# Reading a nanobody interface on a RelE/ParE family toxin

An arginine on one strand of the target offered a binder two things at once: a positive charge to pair with and a long side chain to lie against. Nearby, leucines and an isoleucine formed a nonpolar patch. The target was a type II toxin-antitoxin system RelE/ParE family toxin from Paludibaculum, and the binder was a 113-residue nanobody (VHH).

Target sequence: MDFHFADRALERLYTHNEGASKYPAEVVRLFLRRVRHIESAQDIRDLRTPRSLHFEKLSGKLAGLCSLRLNDQCRLIFSEEETKAGKGIAIREISKHYGD

Starting nanobody: DVQLVESGGGLVQPGGSLRLSCAASESIFRNKAMAWYRQGPGEQRELVAVIFIDGAAKYADSVKGRFTISRDNAKNMVYLLMSNLRPEDTAVYYCNRLLSGPWGQGTQVTVSS

All structures and binding outcomes here were computed, and none was checked by experiment. Numbering runs sequentially along each chain and follows no antibody scheme.

In the starting model, the binder's CDR2 met that arginine, R92, through F52 and D54. Binder L47 and V50 lay against target L62, while CDR3 placed L98 and L99 against target L58 and I77. Each variant was made from the best design so far, called the parent sequence.

## L98Q

Binder L98, in CDR3, rested against target L58 and I77. Relative to the parent sequence, L98Q was predicted to be detrimental to binding. The variant could not be placed on the target with confidence, so its contacts were unknown. Glutamine is about as large as leucine, but its polar amide was probably a poor partner for two hydrocarbon side chains.

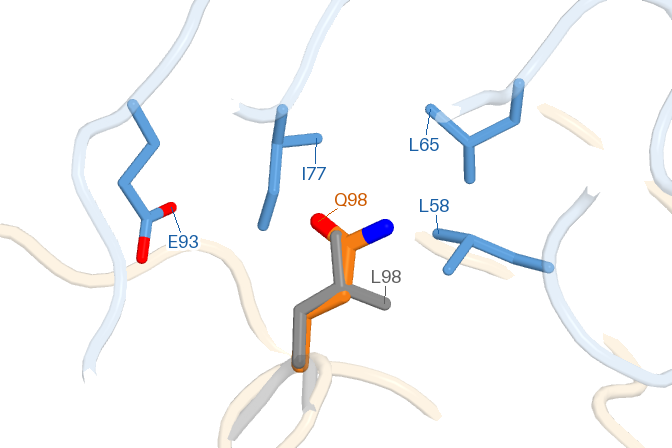
L98Q laid onto the parent's pose near target L58, L65, I77 and E93, with the old side chain gray, the new one orange and target residues blue. In every panel, a dashed line is a polar contact in that particular model; some don't hold up in repeat predictions, and the text doesn't count them.

## D54T and L98Q

This variant combined L98Q with a mutation of CDR2 residue D54, which formed a salt bridge with target R92. Swapped into the parent sequence, the pair impaired predicted binding, and no reliable pose emerged. Threonine cannot supply the negative charge for that bridge. However, L98Q had been unfavorable alone, so the cost of D54T could not be separated out.

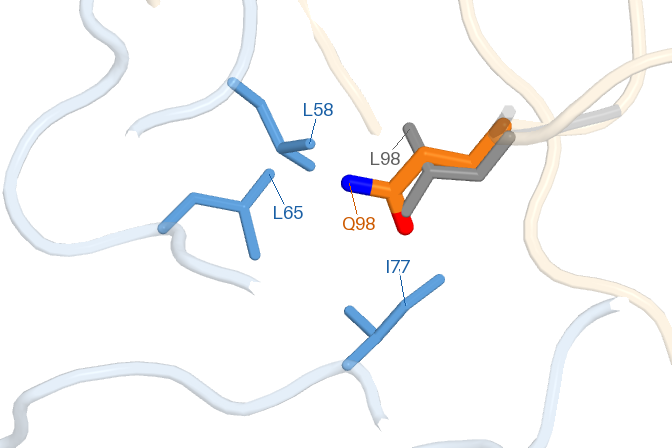
L98Q laid onto the parent's pose, with target L58, L65 and I77.

## Y59G and S100R

Binder Y59, in CDR2, only grazed target L62 and A63, and S100, in CDR3, had no lasting contact. With both mutations, the computed affinity fell below that of the parent sequence, and the binding mode became uncertain. The old contacts did not explain this. Glycine might have loosened the nanobody's backbone, or arginine might have been awkward near target K96, but neither was tested alone.

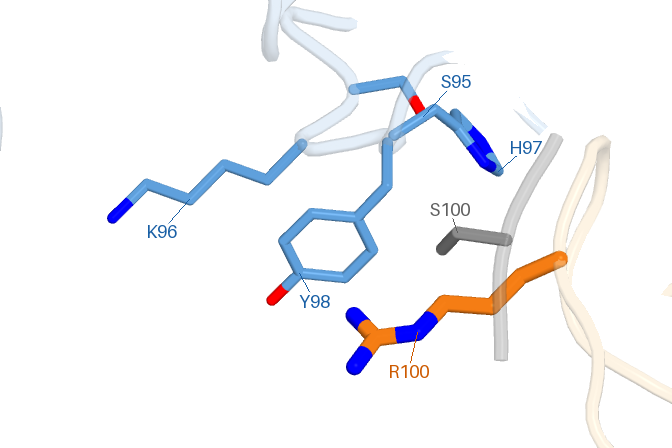
S100R with target S95, K96, H97 and Y98.

## L99G

Binder L99, in CDR3, lay against five target residues: L58, R75, I77, S95 and H97. When the binder took on L99G, the predicted result was a loss of binding, with no dependable pose. Glycine has no side chain to fill that space and also makes a loop more flexible. Either effect could have unsettled CDR3.

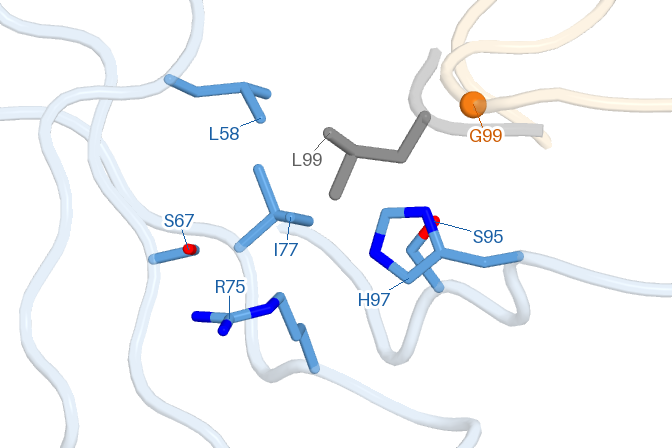
L99G with target L58, S67, R75, I77, S95 and H97.

## F52L

The ring of binder F52, in CDR2, leaned on target L65 and R92. The F52L variant's affinity was estimated to be lower than that of the parent sequence, and its placement was uncertain. Leucine kept the nonpolar character but gave up the flat aromatic face. Such a face can lie along an arginine and interact with its charge, which may be why hydrophobicity alone fell short.

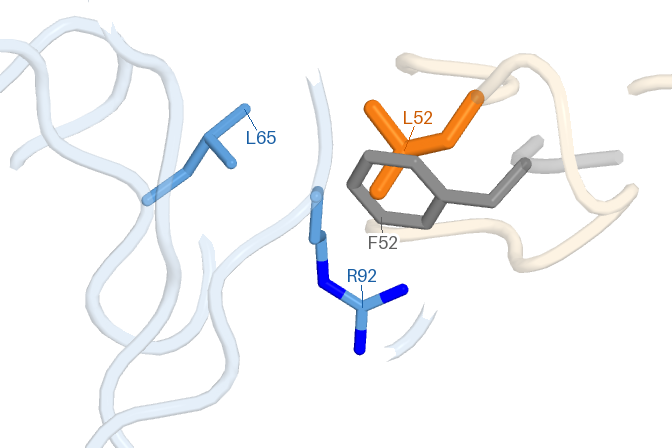
F52L with target L65 and R92.

## V50F

Binder V50, also in CDR2, sat against target L62 and L65. V50F was likely, by the prediction, to harm binding relative to the parent sequence. No trustworthy pose was found. Phenylalanine suits leucines chemically, but it is much larger than valine and may not have fitted between the two proteins.

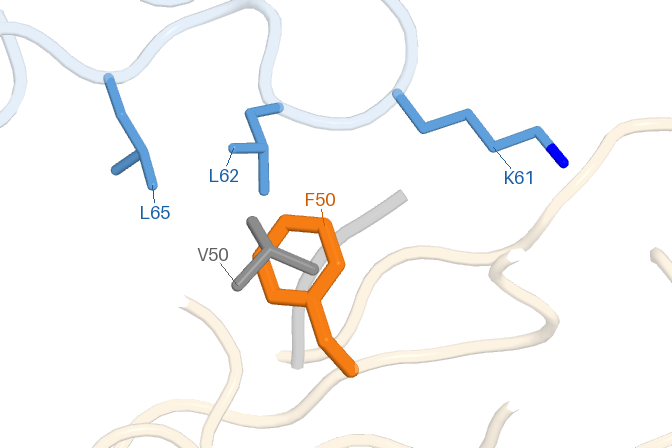
V50F with target K61, L62 and L65.

## L98A

This mutation returned to binder L98 and its contacts with target L58 and I77. Introduced into the parent sequence, L98A weakened modelled binding and left the pose unresolved. Alanine is nonpolar but short, whereas glutamine had been long enough but polar. Together the two suggested that this position needed both reach and hydrophobicity.

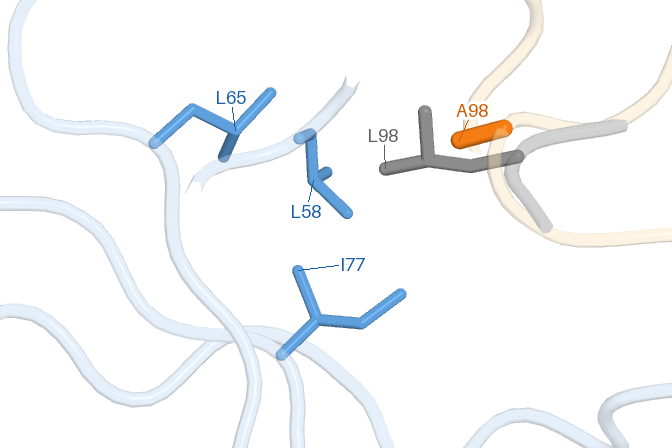
L98A laid onto the parent's pose, with target L58, L65 and I77.

## A33S

Binder A33, in CDR1, made only slight contact with target E93. With A33S, the predicted affinity rose above that of the parent sequence. S33 formed hydrogen bonds to E93, including one involving backbone, and binder R97 gained a hydrogen bond to the backbone of target K96. Serine adds a hydroxyl with little extra bulk, which probably suited a close approach to the glutamate. A33S was carried forward.

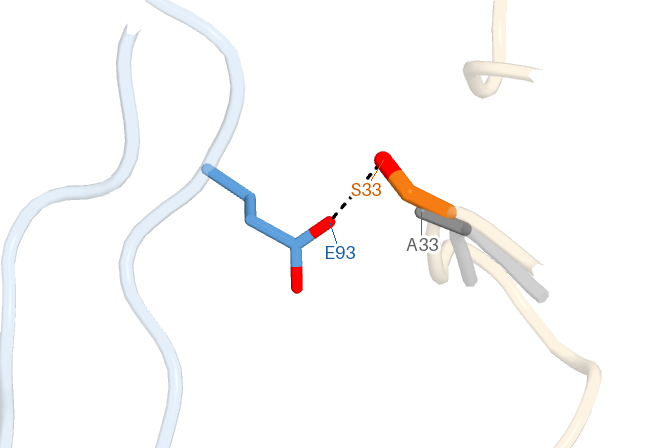
A33S with target E93.

## N31G

Binder N31, in CDR1, had no persistent contact with the target. Taking on N31G brought essentially no change in predicted binding. G31 made no steady contact either, so the side chain seemed to contribute little to this interface. The parent sequence kept N31.

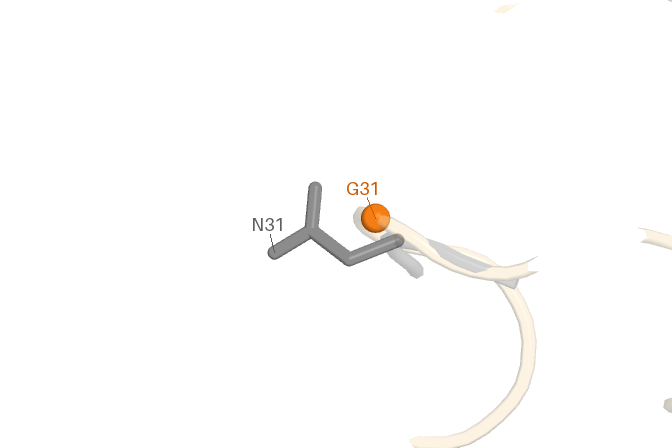
N31G, with no target residue close enough to be drawn.

## I53T

Binder I53, in CDR2, brushed target D7, R92 and E93. The I53T variant's affinity was estimated to be close to that of the parent sequence. T53 held no steady contact, suggesting that the isoleucine's light touches had been worth little. Placing a hydroxyl near charged residues did not by itself create a hydrogen bond, and I53 was retained.

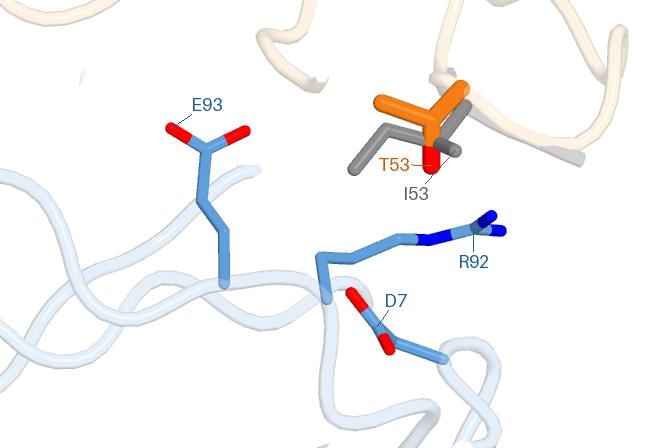
I53T with target D7, R92 and E93.

## V50I

In the current parent sequence, binder V50 rested on target L62 alone. V50I was expected to be detrimental to binding by comparison. I50 reached both L62 and L65, but binder K58 lost its contact with L62, and binder R97 lost its hydrogen bond to target K96. One extra carbon may have shifted the nanobody enough to disturb other contacts. As with V50F, the position appeared to have little spare room, and valine stayed.

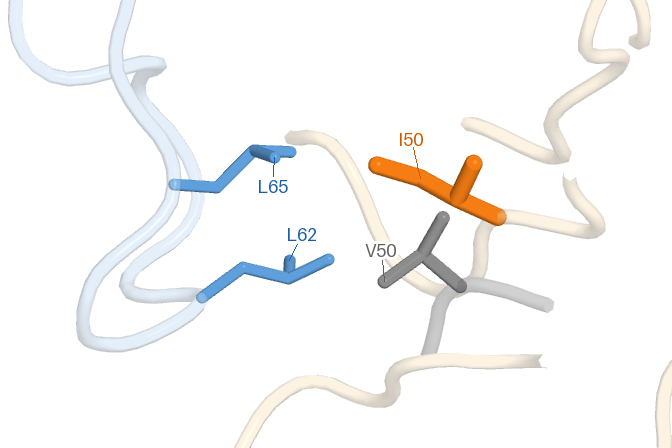
V50I with target L62 and L65.

## Y59V

Binder Y59 now just skimmed target L62. Swapped into the parent sequence, Y59V did not appreciably alter predicted binding. V59 also skimmed L62. Binder D61 gained a backbone-to-backbone hydrogen bond with target K61, while binder K58 lost its contact with L62, and these changes may have offset each other. The aromatic ring seemed dispensable, but the mutation was not adopted.

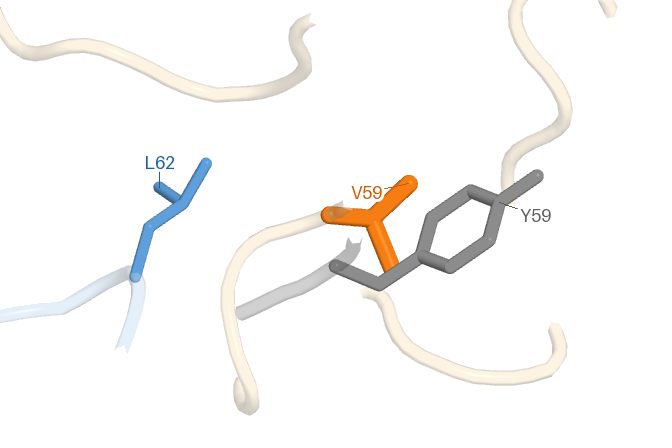
Y59V with target L62.

## A57T and G101N

Neither binder A57, in CDR2, nor G101, in CDR3, touched the target consistently. With both mutations, the computed affinity was raised relative to the parent sequence. T57 still had no steady contact, and N101 only grazed target Y98 and D100. Meanwhile, binder R97 lost its hydrogen bond to target K96, and binder L99 lost contact with target S95. The contacts did not account for the gain, and neither mutation could be credited alone. Both were carried forward.

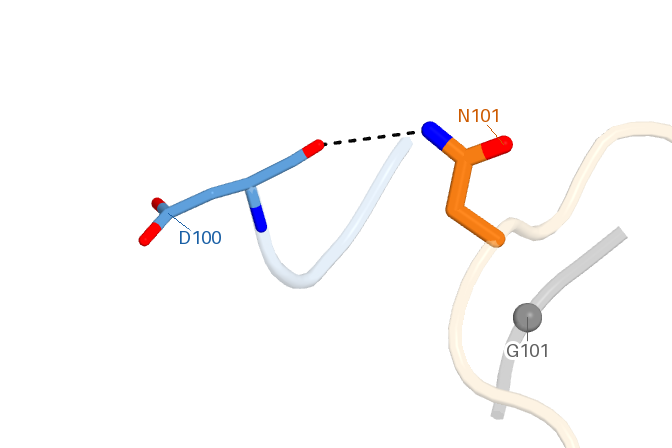
G101N with target D100.

## F52S and N101V

Binder F52 still lay against target L65 and R92, and N101 lightly touched target Y98 and D100. Taking on F52S and N101V together produced a large predicted loss of binding, with no credible pose. Removing the ring was a plausible cause, given the earlier F52L result, although N101V could also have contributed. Neither mutation was kept.

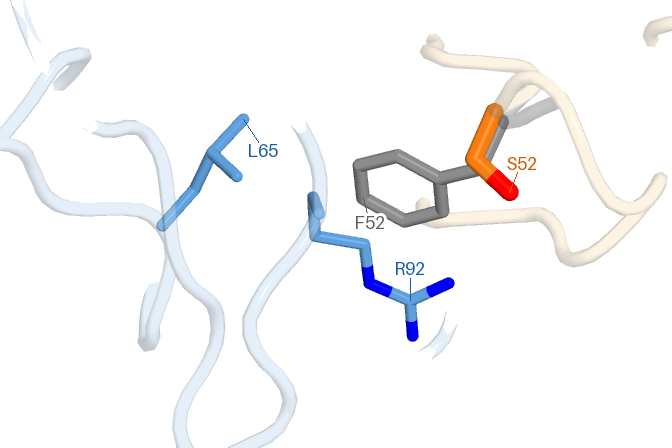
F52S laid onto the parent's pose, with target L65 and R92.

## F52L

F52L was now made in the parent sequence carrying S33, T57 and N101, where the ring again met target L65 and R92. The variant's affinity was estimated to be far lower than the parent's, and it could not be positioned reliably. This time the mutation at 52 stood alone, so the gains elsewhere evidently had not made the ring dispensable.

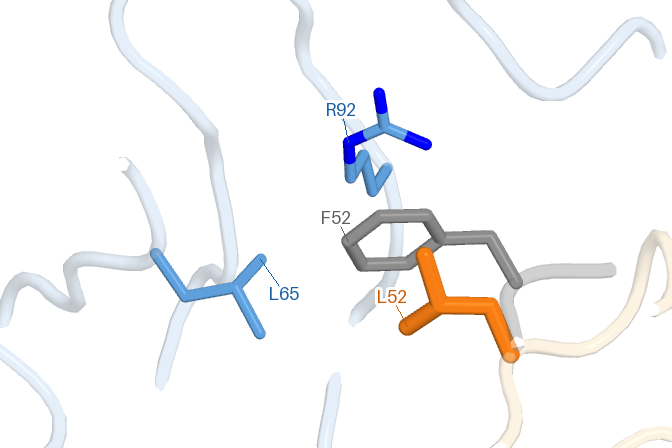
F52L with target L65 and R92.

## P102L

Binder P102, in CDR3, made marginal contact with target Y98. P102L was predicted to be beneficial for binding relative to the parent sequence. L102 settled against Y98, as did binder V2 from the framework and I28 from CDR1, and binder V50 regained contact with target L62. Leucine reaches farther than proline and frees the backbone, so it may have helped a nonpolar cluster close around the tyrosine. P102L was carried forward.

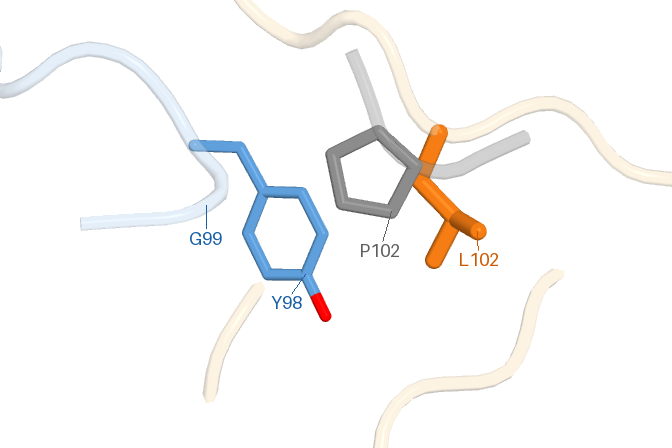
P102L with target Y98 and G99.

## The resulting design

The best design overall carried A33S, A57T, G101N and P102L. Its predicted binding was far better than that of the starting nanobody, although the modelled interface was only moderately confident.

Final nanobody: DVQLVESGGGLVQPGGSLRLSCAASESIFRNKSMAWYRQGPGEQRELVAVIFIDGATKYADSVKGRFTISRDNAKNMVYLLMSNLRPEDTAVYYCNRLLSNLWGQGTQVTVSS

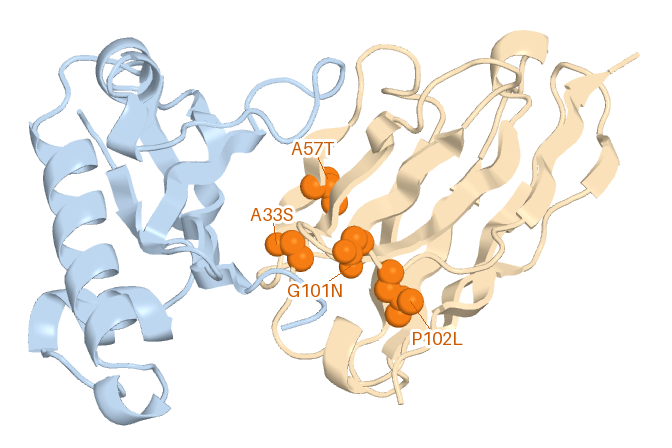
The whole final complex, with the target pale blue, the binder pale orange and the side chains that differ from the start as orange spheres.

## What this target wants from a binder

The predictions favored a nonpolar core with closely fitted side chains. Binder L98 lay on target L65 and I77 in the final model, and binder L99 covered target L58, R75, I77, S95 and H97. Position 52 favored an aromatic ring against target L65 and R92, while position 50 favored the compact valine beside target L62.

Around that core, the predictions favored a small hydrogen-bonding residue at binder position 33, facing target E93, and a leucine at 102, joining binder V2 and I28 around target Y98. The final model also held salt bridges from binder D54 to target R92 and from binder E46 to target K61, and hydrogen bonds from binder R97 to target S95 and K96. None of these three binder residues was tested alone. Binder positions 31, 53 and 59 each tolerated the single mutation tried there.

The changes to avoid, on these predictions, were a short or polar side chain at binder position 98, glycine at 99, loss of the ring at 52 and added bulk at 50.